# Substitutions in a minibinder against a rhodanese-like protein

The target is a rhodanese-like domain-containing protein from Blastopirellula marina.

Target sequence: MQSINADQLKTRQNQGERLTLINTLSEASFESTRIPGSINIPLEKSDFEKRVEQTIGGKNQPVVLYCASADCHSSTKAAKRLEESGFTEVMDFEGGAKEWEEQGGHLAHAS

Starting minibinder: NQNNYYEYDFLNYLNAAERILSASKGKDSKEQRKEKKRQIRSLFKDVSYEKLPKKYKKMYRKFLQ

The predicted pose of the binder on its target:
Amino acid sequence: MQSINADQLKTRQNQGERLTLINTLSEASFESTRIPGSINIPLEKSDFEKRVEQTIGGKNQPVVLYCASADCHSSTKAAKRLEESGFTEVMDFEGGAKEWEEQGGHLAHAS
Amino acid sequence: NQNNYYEYDFLNYLNAAERILSASKGKDSKEQRKEKKRQIRSLFKDVSYEKLPKKYKKMYRKFLQ
Repeated sequence: MQSINADQLKTRQNQGERLTLINTLSEASFESTRIPGSINIPLEKSDFEKRVEQTIGGKNQPVVLYCASADCHSSTKAAKRLEESGFTEVMDFEGGAKEWEEQGGHLAHAS
Repeated sequence: NQNNYYEYDFLNYLNAAERILSASKGKDSKEQRKEKKRQIRSLFKDVSYEKLPKKYKKMYRKFLQ
């Protein structure tokens, strides 16, 4: 399983890559705190893999998964499920929103 | 002048919006349309309308009004 950290993610975004970032937490958690431009697909949905495939345009498209922090593990579980379903370019941003902010990234919040 | 910074952030939001709108293979159910609208509204809550390029202001209004 590929891991990606905040520096790698920022570097690829700054180089113009349009990576699809998926937040695997509940709708409530996503509405509260999120990485700008990410999409919420909760791991708890029974059709999680299908929703991801439809969103990114196929199982061969790159996808980055994240959740709140390294203690969360939701994104890692999601990454394993996607790989088991035949996704070929799955990246796990294990440090999540917490690492993103600690490394100077901006987070969007509920007003 | 904030155009360069907001254009990079806004392109990420537009890419996400396009992914959300393209997520279904068939006609959307009532629940799928509601979910897409929720996701689009959440996505654009943090975008300053006044700083959007003109062509994107129309799309913003369509989904947030």

All structures and effects on binding here are computed, not measured, and may be mistaken.

## N12K, R19F, L43T and D46E

This mutant is a predicted loss against the starting design, our first reference. Two substitutions fall in the binder's first helix and two in its second. Neither design docks reliably, so contacts cannot explain the difference.

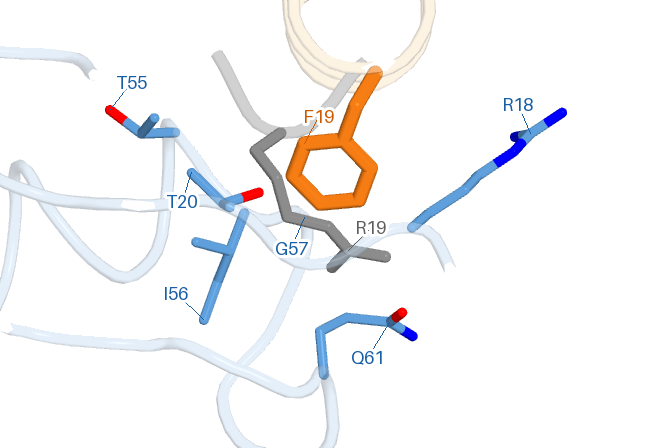
R19F near target R18, T20 and T55, with the old binder overlaid on the new pose, the old side chain gray, the new one orange and target residues blue. In every panel, a dashed line is a polar contact in that particular model; the text counts only contacts that most of the models share.

## N15D and K45D

Placing an aspartate in each of the first two helices is predicted to be damaging. The binder becomes more negative, but its placement remains too uncertain to identify a charge conflict.

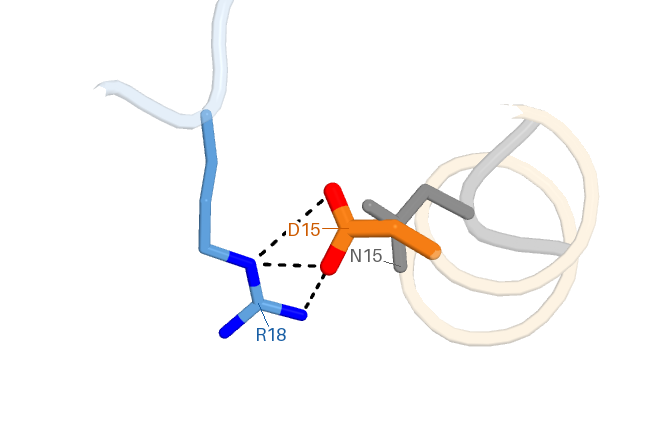
N15D with target R18.

## L11V, I20M, E35G and K45Q

The prediction is again a loss, with no dependable binding mode. Valine and glycine generally suit helices less well than the residues they replace, which might contribute.

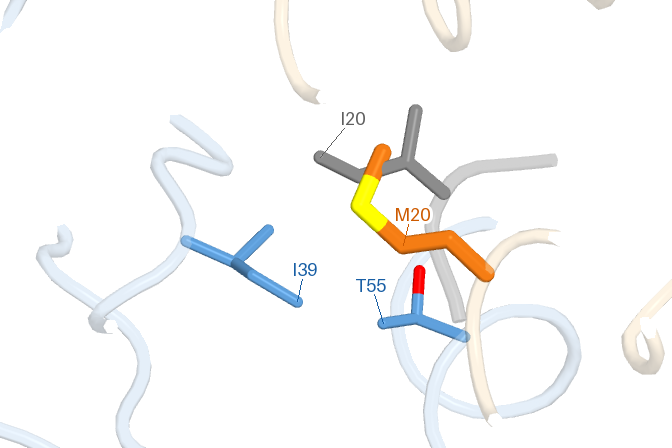
I20M with target I39 and T55.

## A16W and S42K

Together, these substitutions give a predicted loss. Both put a large side chain in place of a small one, and the complex is still too poorly defined to show whether either fits.

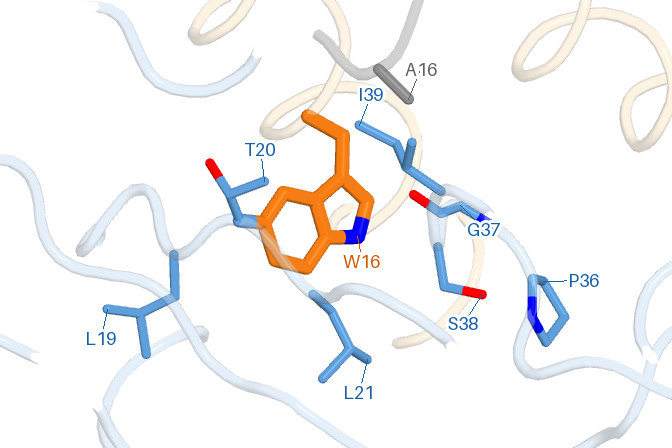
A16W among target T20, G37 and I39.

## N15R, A16H, I20P and K25F

This combination is predicted to be damaging, and the starting design remains the reference. There are no trustworthy contacts to compare, though proline at binder position 20 could disrupt the first helix.

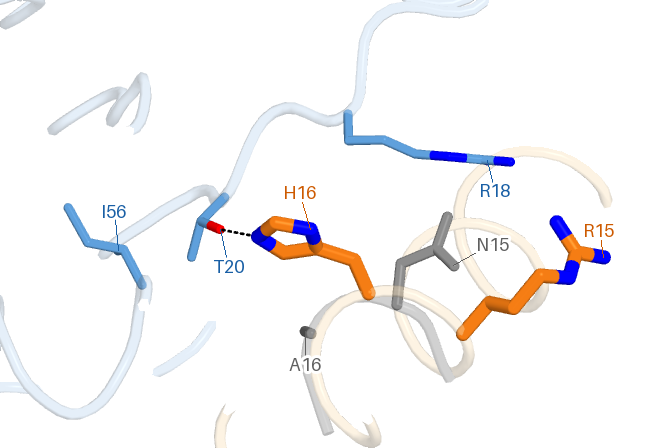
A16H and N15R near target R18, T20 and I56, with the old binder overlaid on the new pose.

## A17I, Q32E, S42R and K45R

This mutant is a predicted gain and becomes the reference. A defined interface now appears. On the binder's second helix, R42 forms salt bridges with target E27 and E31 and lies against target F30. Binder E32 hydrogen-bonds to target Q54, binder R45 just reaches target E31, and binder I17 has no consistent partner.

Arginine suits this patch, offering a long stem for the aromatic ring and a positive tip for the glutamates, neither of which serine has. S42R is thus a plausible contributor, although the four substitutions are not separated.

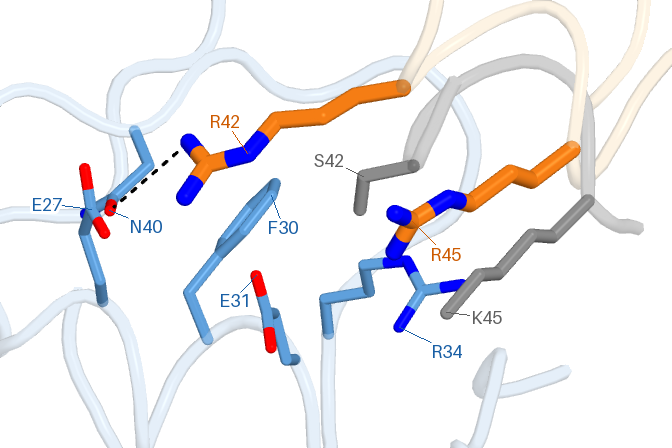
S42R and K45R with target E27, F30, E31 and R34.

## N1Y and L43R

A large predicted loss follows, and the defined pose disappears. Binder N1 has no regular contact in the reference, whereas binder L43 rests against target G37. Glycine leaves the backbone exposed for close packing, and a long, charged arginine may fit poorly there.

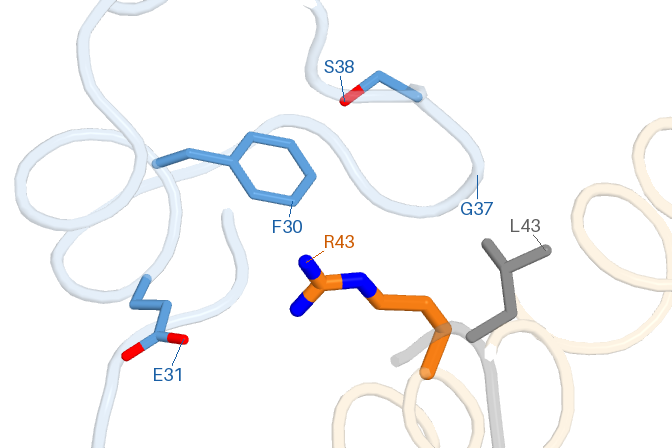
L43R near target F30, G37 and S38.

## Y8L, N15Q, D46S and F63L

These substitutions are predicted to be very damaging, leaving no reliable docking. In the reference, binder Y8 lies along target K10, Q13 and N14, hydrogen-bonding to the last. Binder N15 meets target R18, binder D46 forms a salt bridge with target R34, and binder F63 makes no steady contact. Serine cannot supply the charge for that bridge, which is one possible cause among several.

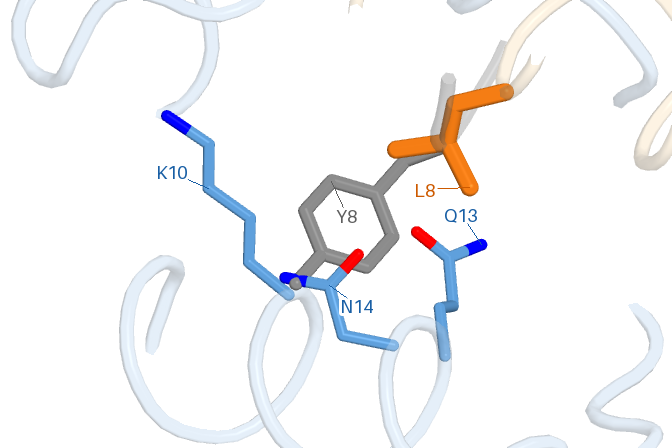
Y8L with target K10, Q13 and N14.

## Y8S and K25S

The two serines are predicted to be advantageous and are carried forward. Binder S8 gives up the tyrosine's contacts with target K10, Q13 and N14, while loop position 25 has no lasting target contact before or after. Elsewhere, binder Y56 gains a hydrogen bond to target R18, and binder L43 slips off target G37.

These contacts do not readily explain the gain. They do suggest that binder Y8 is dispensable, so losing its ring is unlikely to be the whole reason the previous mutant suffers.

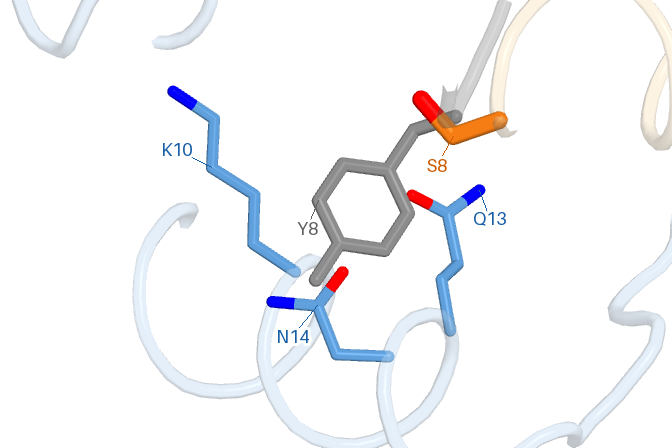
Y8S with target K10, Q13 and N14.

## L43E and R45A

Here the predicted loss is large, and the binder no longer settles into a clear position. In the current reference, binder R45 forms a salt bridge with target E31, and binder L43 grazes target S38. Alanine cannot make that bridge, and glutamate adds negative charge to a helix facing an acidic patch. Either could be costly.

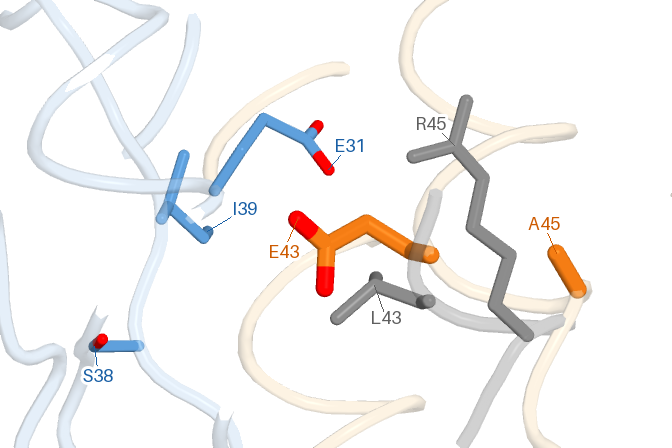
L43E and R45A near target E31, S38 and I39, with the mutant overlaid on the earlier pose.

## A16L and R19L

Introducing two leucines into the first helix is predicted to be strongly damaging. Binder A16 sits against target I39 in the reference, while binder R19 hydrogen-bonds to target T20 and leans on target I56. The mutant has no dependable pose. Leucine may crowd the alanine's site, and its side chain cannot replace the arginine's hydrogen bond.

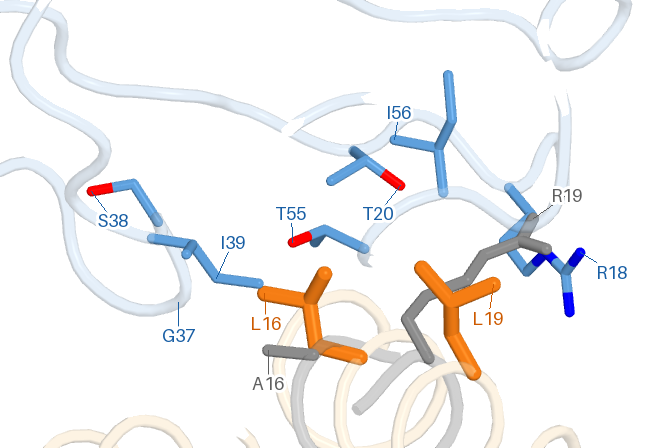
R19L and A16L with target T20, G37, I39 and I56.

## A16R and L43Q

This pair also brings a large predicted loss and an uncertain docking. It replaces binder A16, against target I39, and binder L43, at the edge of target S38, with polar residues. Such groups may be hard to bury beside this stretch of the target, and arginine also needs far more room than alanine.

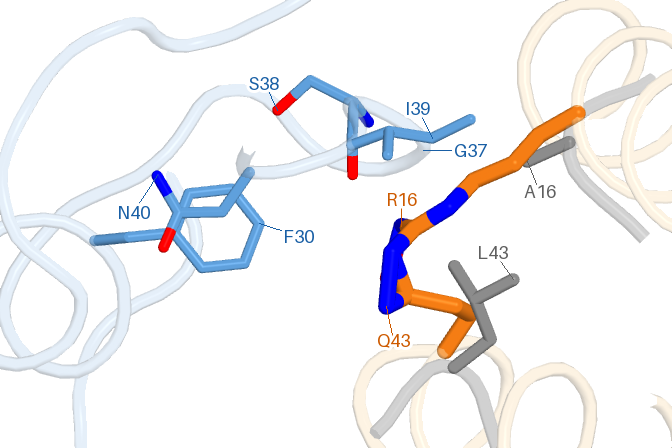
A16R and L43Q near target G37, S38 and I39.

## D9N and E18Q

Turning two first-helix acids into amides is a predicted loss, though the pose survives. Binder N9 keeps the aspartate's packing against target P36 but lacks its hydrogen bond to target H106. Binder Q18 only brushes target R18, where glutamate forms a salt bridge. Binder Y56 also loses its hydrogen bond to that arginine, while binder L43 returns to target G37. Since the side chains hardly change shape, weaker polar pairing is a reasonable explanation.

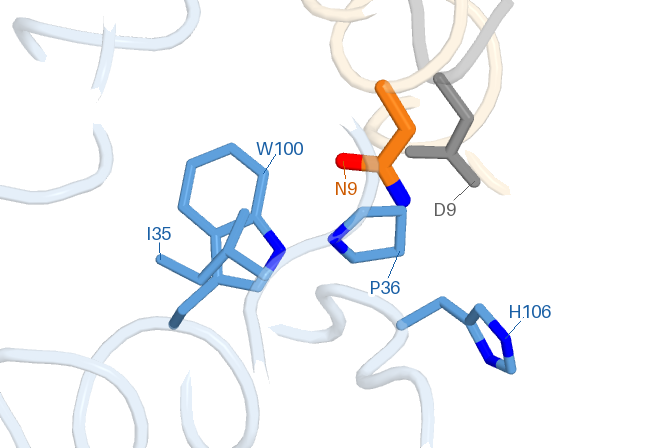
D9N with target P36, W100 and H106.

## A16M, A23T, R42V and R45H

This mutant is predicted to be damaging. Binder V42 keeps contact with target F30 and meets target R34, but lacks the arginine's salt bridges to target E27 and E31 and its hydrogen bond to target N40. Binder H45 trades a bridge to target E31 for a hydrogen bond to target S111. Binder M16 touches target T20 as well as I39, so a larger residue can fit here, while binder T23 loses a faint contact with target Q54.

Nearby, binder I20 leaves target I39, binder R38 replaces binder Q39 in bonding to the backbone of target N40, and binder E35 approaches the like-charged target E27. The new contacts apparently do not make up for the missing salt bridges and packing.

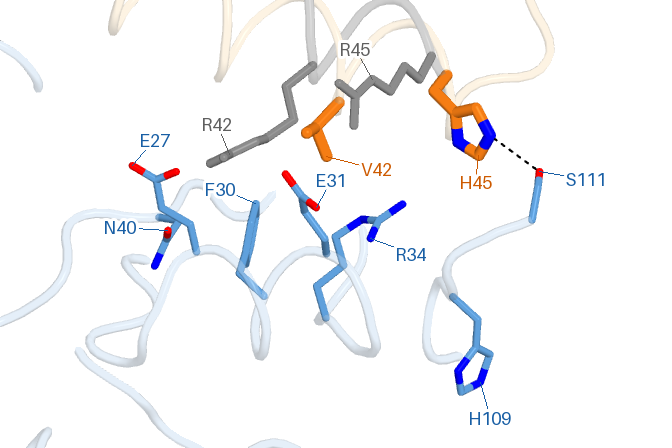
R42V and R45H with target E27, F30, E31 and S111.

## Y6S and L64M

The result is a large predicted gain, making this mutant the reference. In the binder's N-terminal loop, Y6 stacks against and hydrogen-bonds to target H106, which S6 only skims. Third-helix position 64 has no steady target contact with either side chain.

Elsewhere, binder R19 gains a hydrogen bond to the backbone of target T55, and binder A23 settles against target Q54. Binder N12 and E32 lose hydrogen bonds to target Q13 and Q54, respectively, and binder E32 moves near the like-charged target D47. The bridge from binder E18 to target R18 also goes. A smaller loop residue may let the first helix seat differently, but these mixed changes do not clearly account for so large a gain.

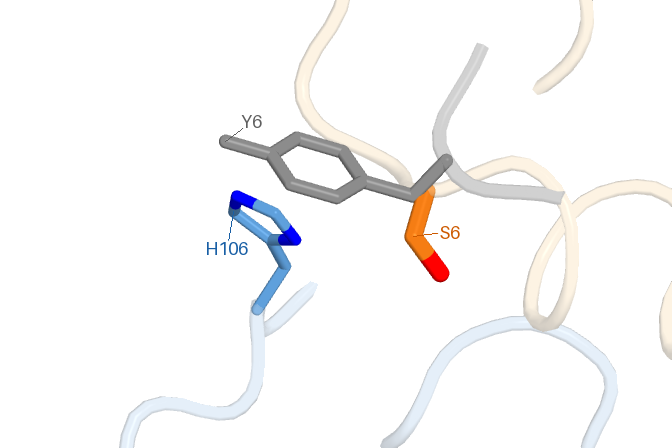
Y6S with target H106.

## Y13L and E35K

These substitutions are predicted to be highly damaging. Binder Y13 covers target P36 and G37, whereas leucine scarcely reaches the glycine. Binder E35 lightly touches target N40, and the lysine replacing it lies near another positive charge. Binder R19 also shifts its backbone hydrogen bond from target T55 to I56. A flat aromatic ring is a natural partner for a proline-glycine loop, so its removal probably matters, though the charge reversal may share the cost.

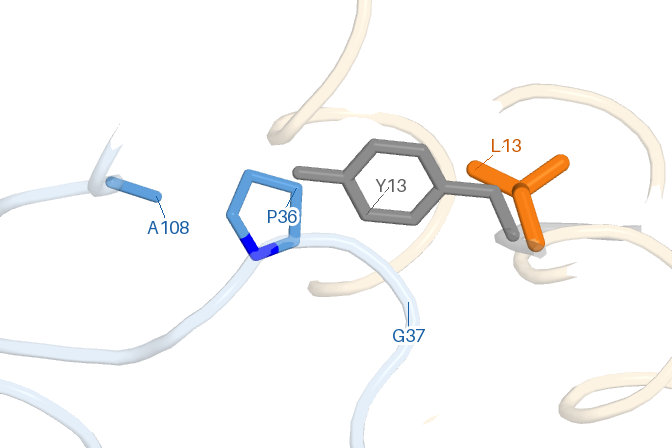
Y13L with target P36, G37 and A108.

## N4D and S6Y

This pair gives a large predicted loss. Binder N4 and S6 both graze target H106, but neither replacement holds a target contact, so the restored tyrosine does not recover its earlier interaction. Binder N15 leaves target R18 to hydrogen-bond with target T20, and binder E18 regains its bridge to target R18. The outcome fits a preference for serine at binder position 6, although N4D prevents a clean test.

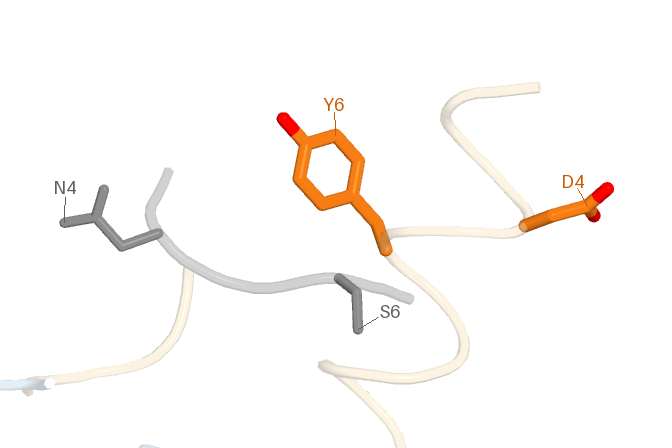
N4D and S6Y, with the old binder overlaid on the new pose and no target residue close enough to draw.

## The resulting design

The best design overall is the Y6S and L64M mutant, which also carries Y8S, A17I, K25S, Q32E, S42R and K45R. It has a confidently modelled interface and a large predicted gain over the start.

Final sequence: NQNNYSESDFLNYLNAIERILSASSGKDSKEERKEKKRQIRRLFRDVSYEKLPKKYKKMYRKFMQ

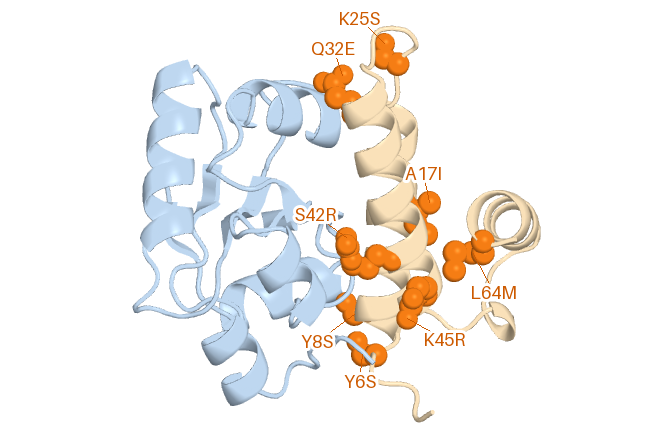
The whole final complex, with the target pale blue, the binder pale orange and side chains that differ from the start as orange spheres.

## What this target wants from a binder

The predictions favor close, largely nonpolar packing over target P36, G37 and I39. The binder supplies it with an aromatic Y13, a small A16 and the aliphatic I20 and L43, while its D9 also rests against target P36. Further along the first helix, binder N15 meets target R18, binder R19 donates a hydrogen bond to the backbone of target T55, and binder A23 fits against target Q54.

On the second helix, the predictions favor complementary charges. Binder R38 pairs with target E27, binder R42 pairs with target E31 while covering F30, and binder D46 pairs with target R34. The amide of binder Q39 bonds to the backbone of target N40.

Predicted losses accompany polar residues at binder position 43, larger ones at 16, leucine at 13 or 19, removal of the arginines at 42 and 45, and neutral amides at 9 and 18. Near the binder's N-terminus, the favored design has serines at 6 and 8, even though tyrosines can reach more of the target. Every mutant combines substitutions, so each of these preferences remains an inference.